Target, a protease inhibitor I9 family protein from Bacillaceae (possibly one domain of it): MPTIYVDPLITMNTNEEITLIIHFRTLPAHAAVAIAKSSGYSLSQEKAEQEVEASHLRFRRDVQRFLSEVGIPFKINHIYKTVFNGVSLSIQGNKIPVLLQSPEIAAIYANKEFKINPPYLQY

Starting design, a 92-residue minibinder: MKERILETIDEVLEIIKNKDSEKAKIAKKALEKYRESGKFEILKVEFDENGKIKLFILEDEDGNVIHVAFSNGLLFISVVDKGEYTILIVHQ

A model of the two together, with the target as the first chain:
């Protein structure tokens, strides 16, 4: 099984909900094309985009199989396909090891909730 | 358009100026290269509701690529340099 990078800031020994940024092994299309070019290989933008789409379909199948079918709640908050390839996903910390069974996952990072400053400071 | 992207690069460099991780050093070096040379192709640019750049993708003369995006309170910077992929994620 390939190694998954786990951000040290992530705490898995909790039943509290943790929001993760999940980076997939499939790279975003412009990055994949640039890497192929640098290695002397041709990869079309269209083919690279198809691989990004396929990675999300495989990941959706994985979370259905590993999480939904066994009753583990989760939420995909945002889907990223351009700057990086992956998702933002919320899950109980102690269920993260189950999620990591997906072979699509290359790395997970902590994502702290954003708090908006009060607008009265704009005046 | 290039002028607006260069201004956005200056803003991003200011946001990450005090970050000293290896990924941050790679991101700063790449951003400074695009800013100083000004020689790049714009592969994509997107704007927020206020007309400010929320995403851009640049390619330099050597085929290297940089992505910058502001999304959901986060700043994303990814760099492909000589076939090596790096991503920096910054909480604002």
């Amino acid at each position: 099984m390939p190694t998954i990078y786990v951000d040290p800031l992530i705490t898995m020994n909790t039943n509290e909900e943790i929001t993760l940024i999940i980076h997939f092994r499939t790279l975003p299309a412009h990055a994949a094309v640039a890497i192929a070019k640098s290695s002397g290989y041709s990869l079309s933008q269209e083919k690279a985009e198809q691989e990004v789409e396929a990675s999300h379909l495989r990941f959706r199948r994985d979370v259905q199989r590993f999480l939904s079918e066994v009753g583990i709640p989760f939420k995909i908050n945002h889907i990223y396909k351009t700057v990086f390839n992956g998702v933002s996903l919320s899950i109980q910390g102690n269920k993260i090891p189950v999620l990591l069974q997906s072979p699509e996952i290359a790395a997970i990072y902590a994502n702290k909730e954003f708090k908006i400053n009060p607008p009265y400071l704009q005046y | 358009m290039k002028e607006r992207i260069l201004e956005t690069i200056d803003e991003v460099l200011e946001i990450i100026k005090n970050k000293d991780s290896e990924k941050a050093k790679i991101a700063k070096k790449a951003l400074e290269k695009y800013r100083e040379s000004g020689k790049f192709e714009i592969l994509k640019v997107e704007f927020d509701e206020n007309g400010k750049i929320k995403l851009f993708i640049l390619e330099d003369e050597d085929g290297n690529v940089i992505h910058v995006a502001f999304s959901n309170g986060l700043l994303f910077i990814s760099v492909v340099d000589k076939g090596e992929y790096t991503i920096l994620i910054v909480h604002q």

The site on the target spans a helical stretch (H30, A31, A34, I35, K37, S38), strand residues (I21, H23, H78, Y80, Y109, A110) and loop residues (L27, P28, T82, V83, F84, N111, K112). The binder meets it mainly with its strands. All structures and changes in binding described here are computed, not measured. Each variant is compared with the template, the best design so far, which at first is the starting design.

Q: Binder E59, in strand 2, forms a salt bridge with target K37. What does E59→D do?

A: Predicted affinity decreases. D59 finds no lasting partner, and hydrogen bonds to target H23, S38 and T82 disappear elsewhere. Aspartate is shorter and less suited to strands, so it may unsettle the sheet.

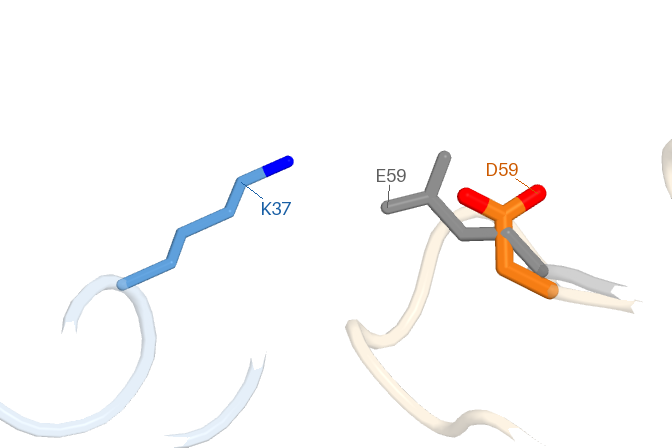
E59→D beside target K37, with the old side chain gray, the new one orange and target residues blue. Here and below, any dashes link polar atoms that lie close in one sampled model; the discussion ignores those that don't recur across predictions.

Q: Binder I57, also in strand 2, rests against target H30. How does I57→Q fare?

A: Predicted binding is much weaker. Q57 still reaches H30, but binder L55 and V65 lose their packing against target T82 and A34, and binder H67 loses its hydrogen bond to the T82 backbone. The branched, nonpolar isoleucine probably supports its neighbors better than a flexible amide can.

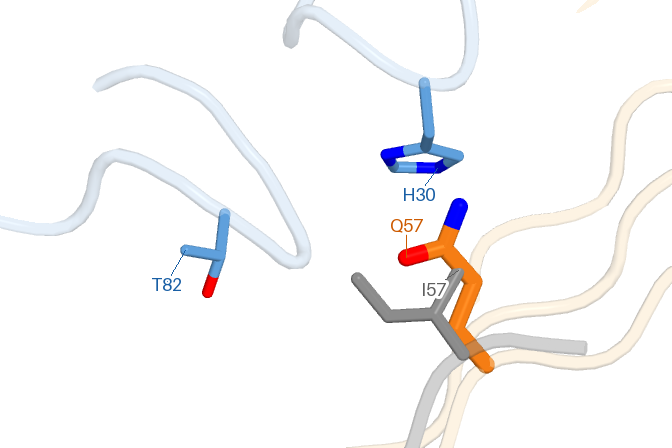
I57→Q with target H30 and T82.

Q: Binder F76, in strand 4, lies against target Y80, V83 and F84. What happens with I57→Q/F76→I, which also replaces the isoleucine facing target H30?

A: The variant comes out behind in the prediction, though by less than I57→Q alone. I76 keeps the phenylalanine's partners, while Q57 only grazes H30. Binder H67 and S78 now hydrogen-bond to H30, but binder L43 leaves it, and contacts with target T82 are again lost. The smaller residue at 76 may let the interface resettle around Q57; its effect alone is untested.

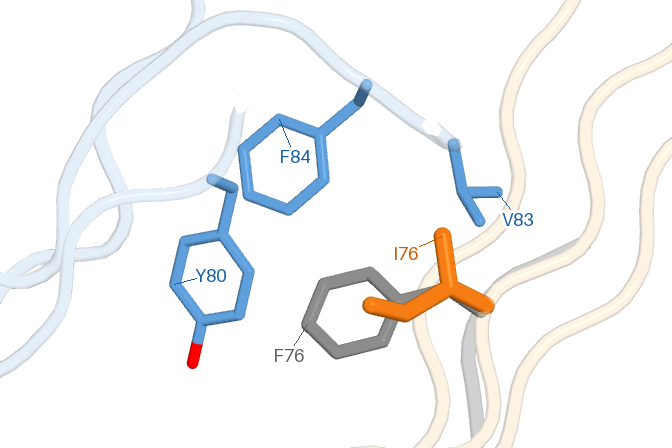
F76→I with target Y80, V83 and F84.

Q: Binder K82 sits in a loop and just brushes target S38. Does K82→N matter?

A: Predicted affinity is essentially unchanged. N82 makes the same glancing contact, which suggests that the lysine's charge contributes little.

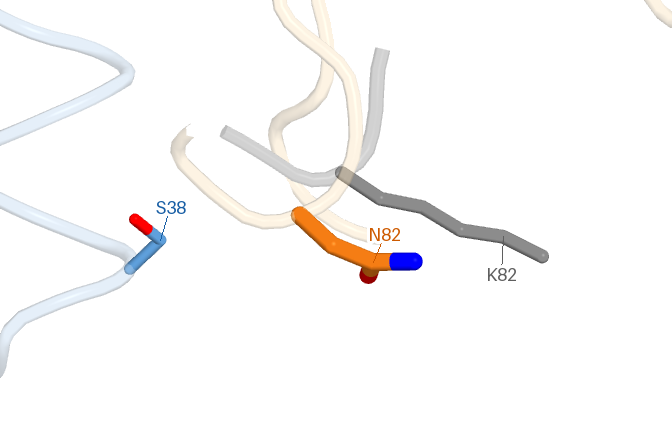
K82→N near target S38.

Q: Binder S71, in strand 3, and Q92, at the chain's end, make only faint contact with target Y80 and F114, respectively. What is the effect of S71→V/Q92→H?

A: The variant comes out about level in the prediction. V71 settles against Y80, and H92 has no steady partner. Elsewhere, contacts form with target V83 and S38 while others with T82 and P28 lapse, so gains and losses may cancel.

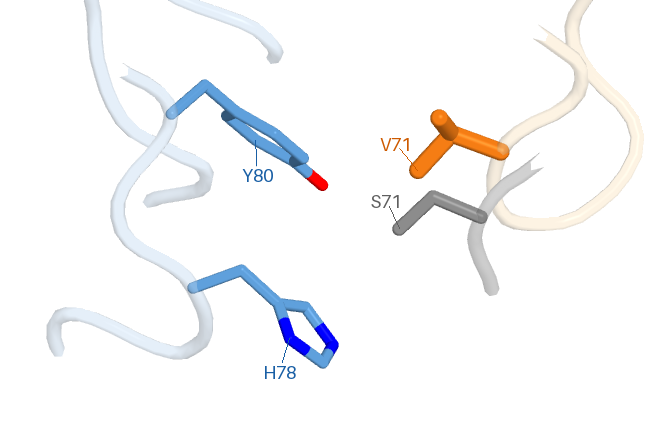
S71→V with target H78 and Y80.

Q: In strand 4, binder F76 covers target Y80, V83 and F84, and binder S78 hydrogen-bonds to the V83 backbone. What does F76→E/S78→L do?

A: Predicted affinity falls sharply. The binder can no longer be placed reliably on the target, so no new contacts can be described. Putting a charge against a nonpolar patch and replacing a small hydroxyl with bulk could each be costly, and this variant cannot separate them.

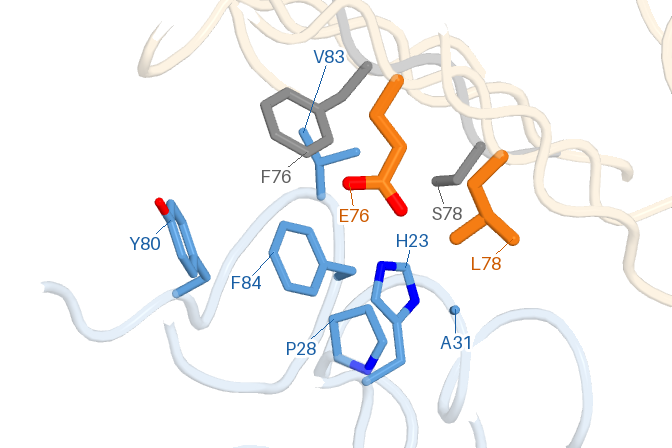
F76→E/S78→L with target H23, P28, A31, Y80, V83 and F84.

Q: What if E59→A trims the binder's salt-bridge partner for target K37 to a methyl group?

A: Predicted binding holds about steady. A59 has no persistent target contact, and binder H91 picks up target E113. The salt bridge appears dispensable, so the penalty for E59→D more likely comes from aspartate itself than from the broken ion pair.

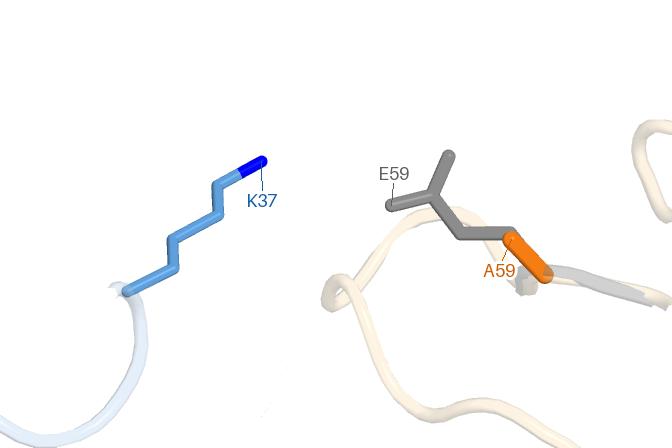
E59→A beside target K37.

Q: Binder L74, in strand 4, touches target I21. Binder Y85, in strand 5, lies across target H23, L27, P28 and A31 and hydrogen-bonds to H23. How does L74→T/Y85→L fare?

A: It is predicted to destabilize the complex severely, and the modelled placement becomes too uncertain to read contacts from. Leucine lacks tyrosine's broad ring and hydroxyl, and threonine offers less nonpolar surface than leucine. Either edit, or both, could be responsible.

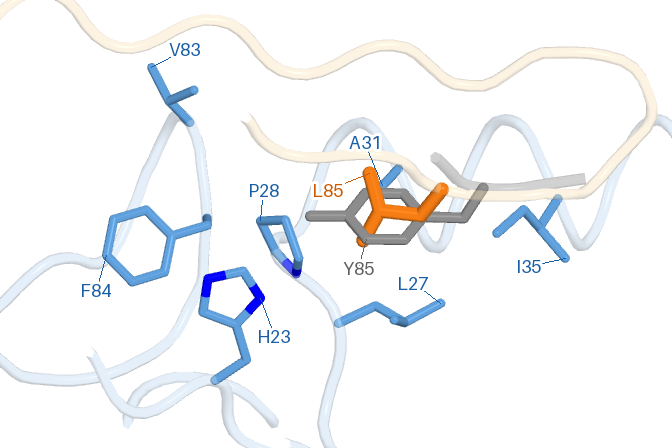
Y85→L with target H23, L27, P28, A31, I35, V83 and F84.

Q: Binder A69, in strand 3, sits against target V83. What follows from A69→W?

A: Predicted affinity falls. W69 touches target Y80 as well as V83, but binder N72 loses its hydrogen bond to Y80 and binder L55 parts from target T82. The rigid indole probably displaces its neighbors.

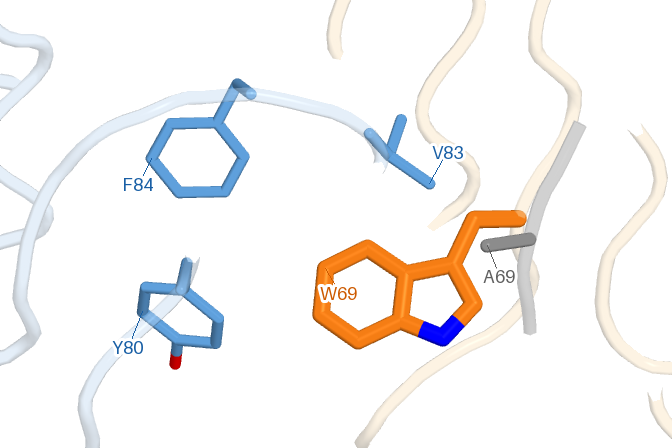
A69→W with target Y80, V83 and F84.

Q: Binder L43, in strand 1, leans on target H30. What does L43→F do?

A: The variant comes out far behind in the prediction. F43 still meets H30, and the contacts do not explain the drop. The ring may simply fit this space poorly.

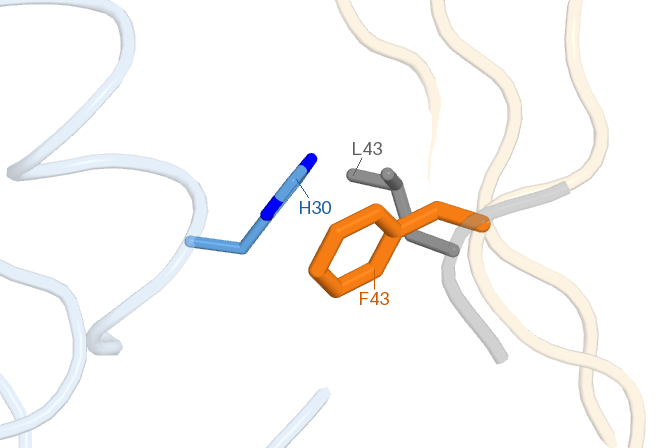
L43→F beside target H30.

Q: The backbone of binder G83, in a loop, hydrogen-bonds to target S38. How does G83→N fare?

A: Predicted binding is weaker. The bond survives, and the backbone of binder K82 adds one to S38, so the contacts offer no explanation. Perhaps the loop depends on glycine's conformational freedom.

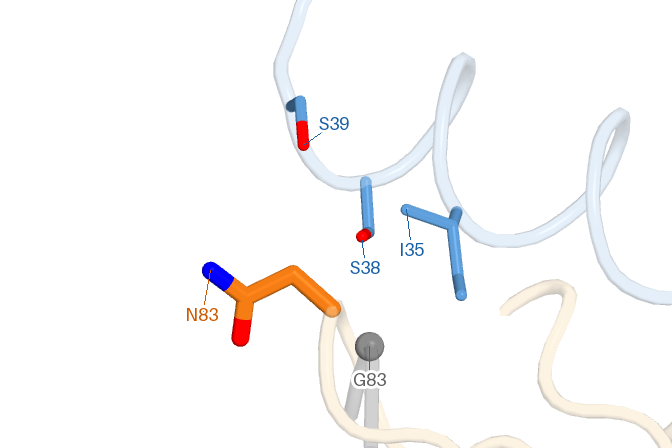
G83→N with target I35, S38 and S39.

Q: L43→T/E59→V changes binder residues that contact target H30 and K37, respectively. What is the result?

A: Predicted affinity decreases steeply. Neither new residue holds a target contact. Binder S78 gains a hydrogen bond to H30, but binder L55, I57 and V65 come away from target T82, H30 and A34. Since alanine is tolerated at 59, losing L43 is the likelier cause, although valine's share is not isolated.

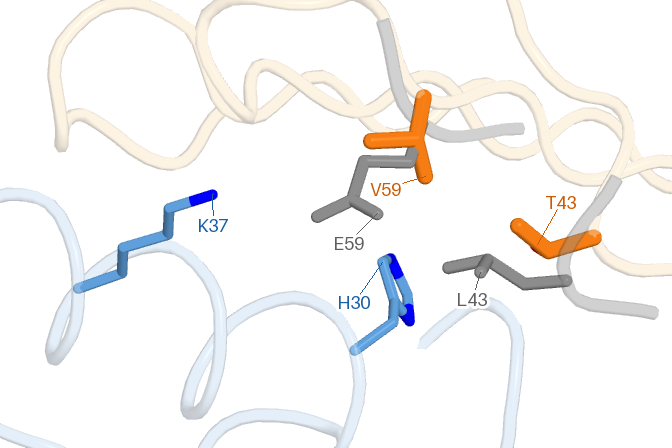
L43→T/E59→V with target H30 and K37.

Q: Binder H67, in strand 3, presses against target H30 and V83 and hydrogen-bonds to the target's T82 backbone. What does H67→G do?

A: Predicted affinity increases greatly, and this variant becomes the template. G67 hardly contacts V83, but binder L55 now packs against that residue and binder I89 against target F84. Binder F76 leaves V83, and the hydrogen bonds from binder N72 to target Y80 and binder S78 to V83 are lost. The histidine may have been crowding the interface, so that removing it lets the sheet seat better.

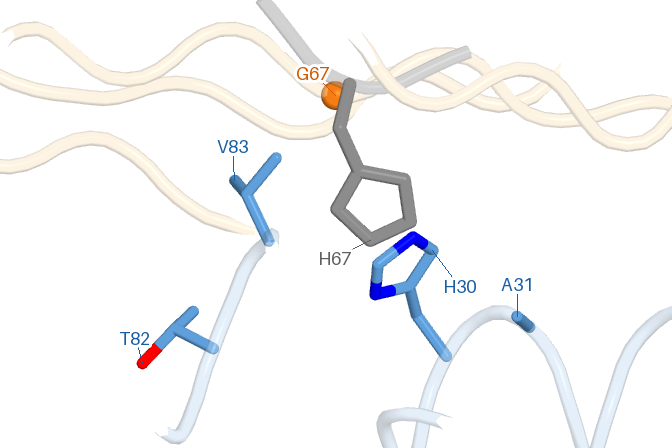
H67→G with target H30, A31, T82 and V83.

Q: In the template carrying G67, binder K82 still only skims target S38. What does K82→N do here?

A: Predicted affinity again stays about the same, and the edit is not kept. N82 remains marginal, and a hydrogen bond appearing between binder Y85 and target H23 brings no evident gain. This loop position seems indifferent to the swap in either setting.

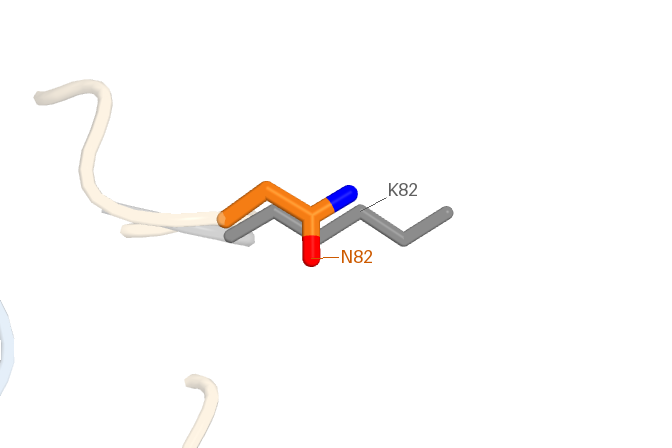
K82→N, with no target residue near enough to be drawn.

Q: Binder A69 touches target V83, and binder I87, in strand 5, lies against target H23 and F84. How does A69→E/I87→N fare?

A: Predicted binding is stronger, and both edits join G67 in the template. E69 keeps the V83 contact, while N87 keeps H23 and F84 and adds a hydrogen bond to target Y109. Binder V80 gains packing with target I35 and binder Y85 hydrogen-bonds to H23, though binder L55 leaves V83. The amide may suit the polar groups at the edge of this aromatic patch, and glutamate may bend aside where tryptophan could not. Neither edit is tested alone, so neither can take the credit.

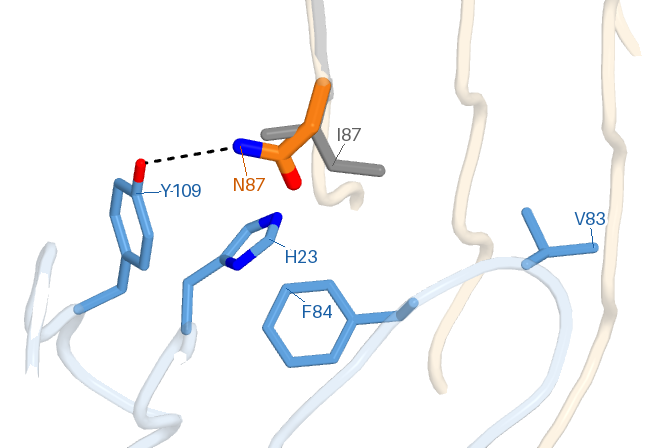
I87→N with target H23, V83, F84 and Y109.

Q: Binder H91, in strand 5, hydrogen-bonds to the backbone of target A110 and N111 and rests against N111 and K112. What does H91→Y do?

A: The variant is roughly even with the template in the prediction and is not kept. Y91 retains the bond to A110 and lies against A110 and N111, giving up the N111 bond and the K112 contact. Either ring seems able to serve here.

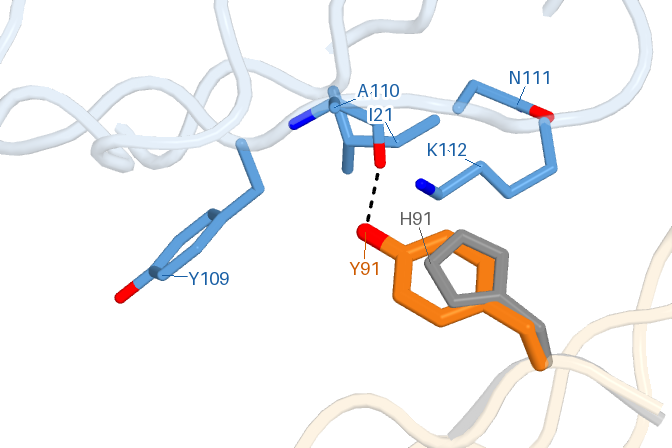
H91→Y with target I21, Y109, A110, N111 and K112.

The best design overall carries H67→G/A69→E/I87→N. Its predicted binding is much stronger than that of the starting design, and its interface is modelled with confidence.

Final design: MKERILETIDEVLEIIKNKDSEKAKIAKKALEKYRESGKFEILKVEFDENGKIKLFILEDEDGNVIGVEFSNGLLFISVVDKGEYTNLIVHQ

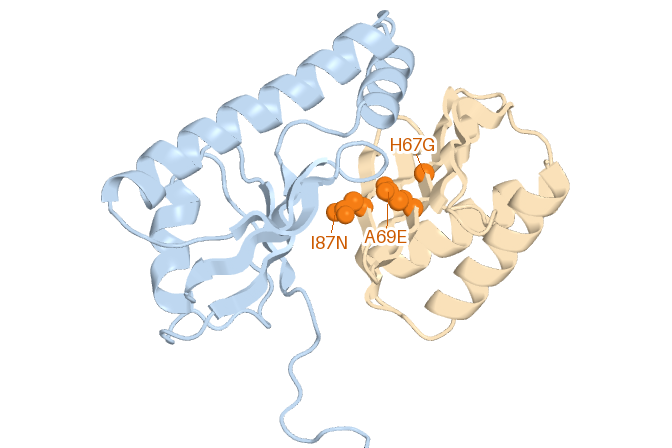
The whole final complex, with the target pale blue, the binder pale orange and side chains that differ from the start as orange spheres.

Around target H30, the predictions favor medium-sized aliphatic side chains, leucine at binder position 43 and isoleucine at 57, with room left by glycine at 67. They favor keeping a nonpolar residue at 76 against target Y80 and F84, serine at 78, leucine at 74 against target I21, and tyrosine at 85 over target H23, L27, P28 and A31, although these positions are tested only in paired edits. Glutamate at 69 and asparagine at 87, which reaches target Y109, are favored as a pair. Binder positions 71, 82, 91 and 92 tolerate the edits tried, and the salt bridge to target K37 appears optional.

The predictions disfavor large rings at binder positions 43, 67 and 69, glutamine at 57, aspartate at 59 and asparagine in place of the loop glycine at 83. On this target, a comfortable fit of the binder's sheet appears to matter more than extra contacts.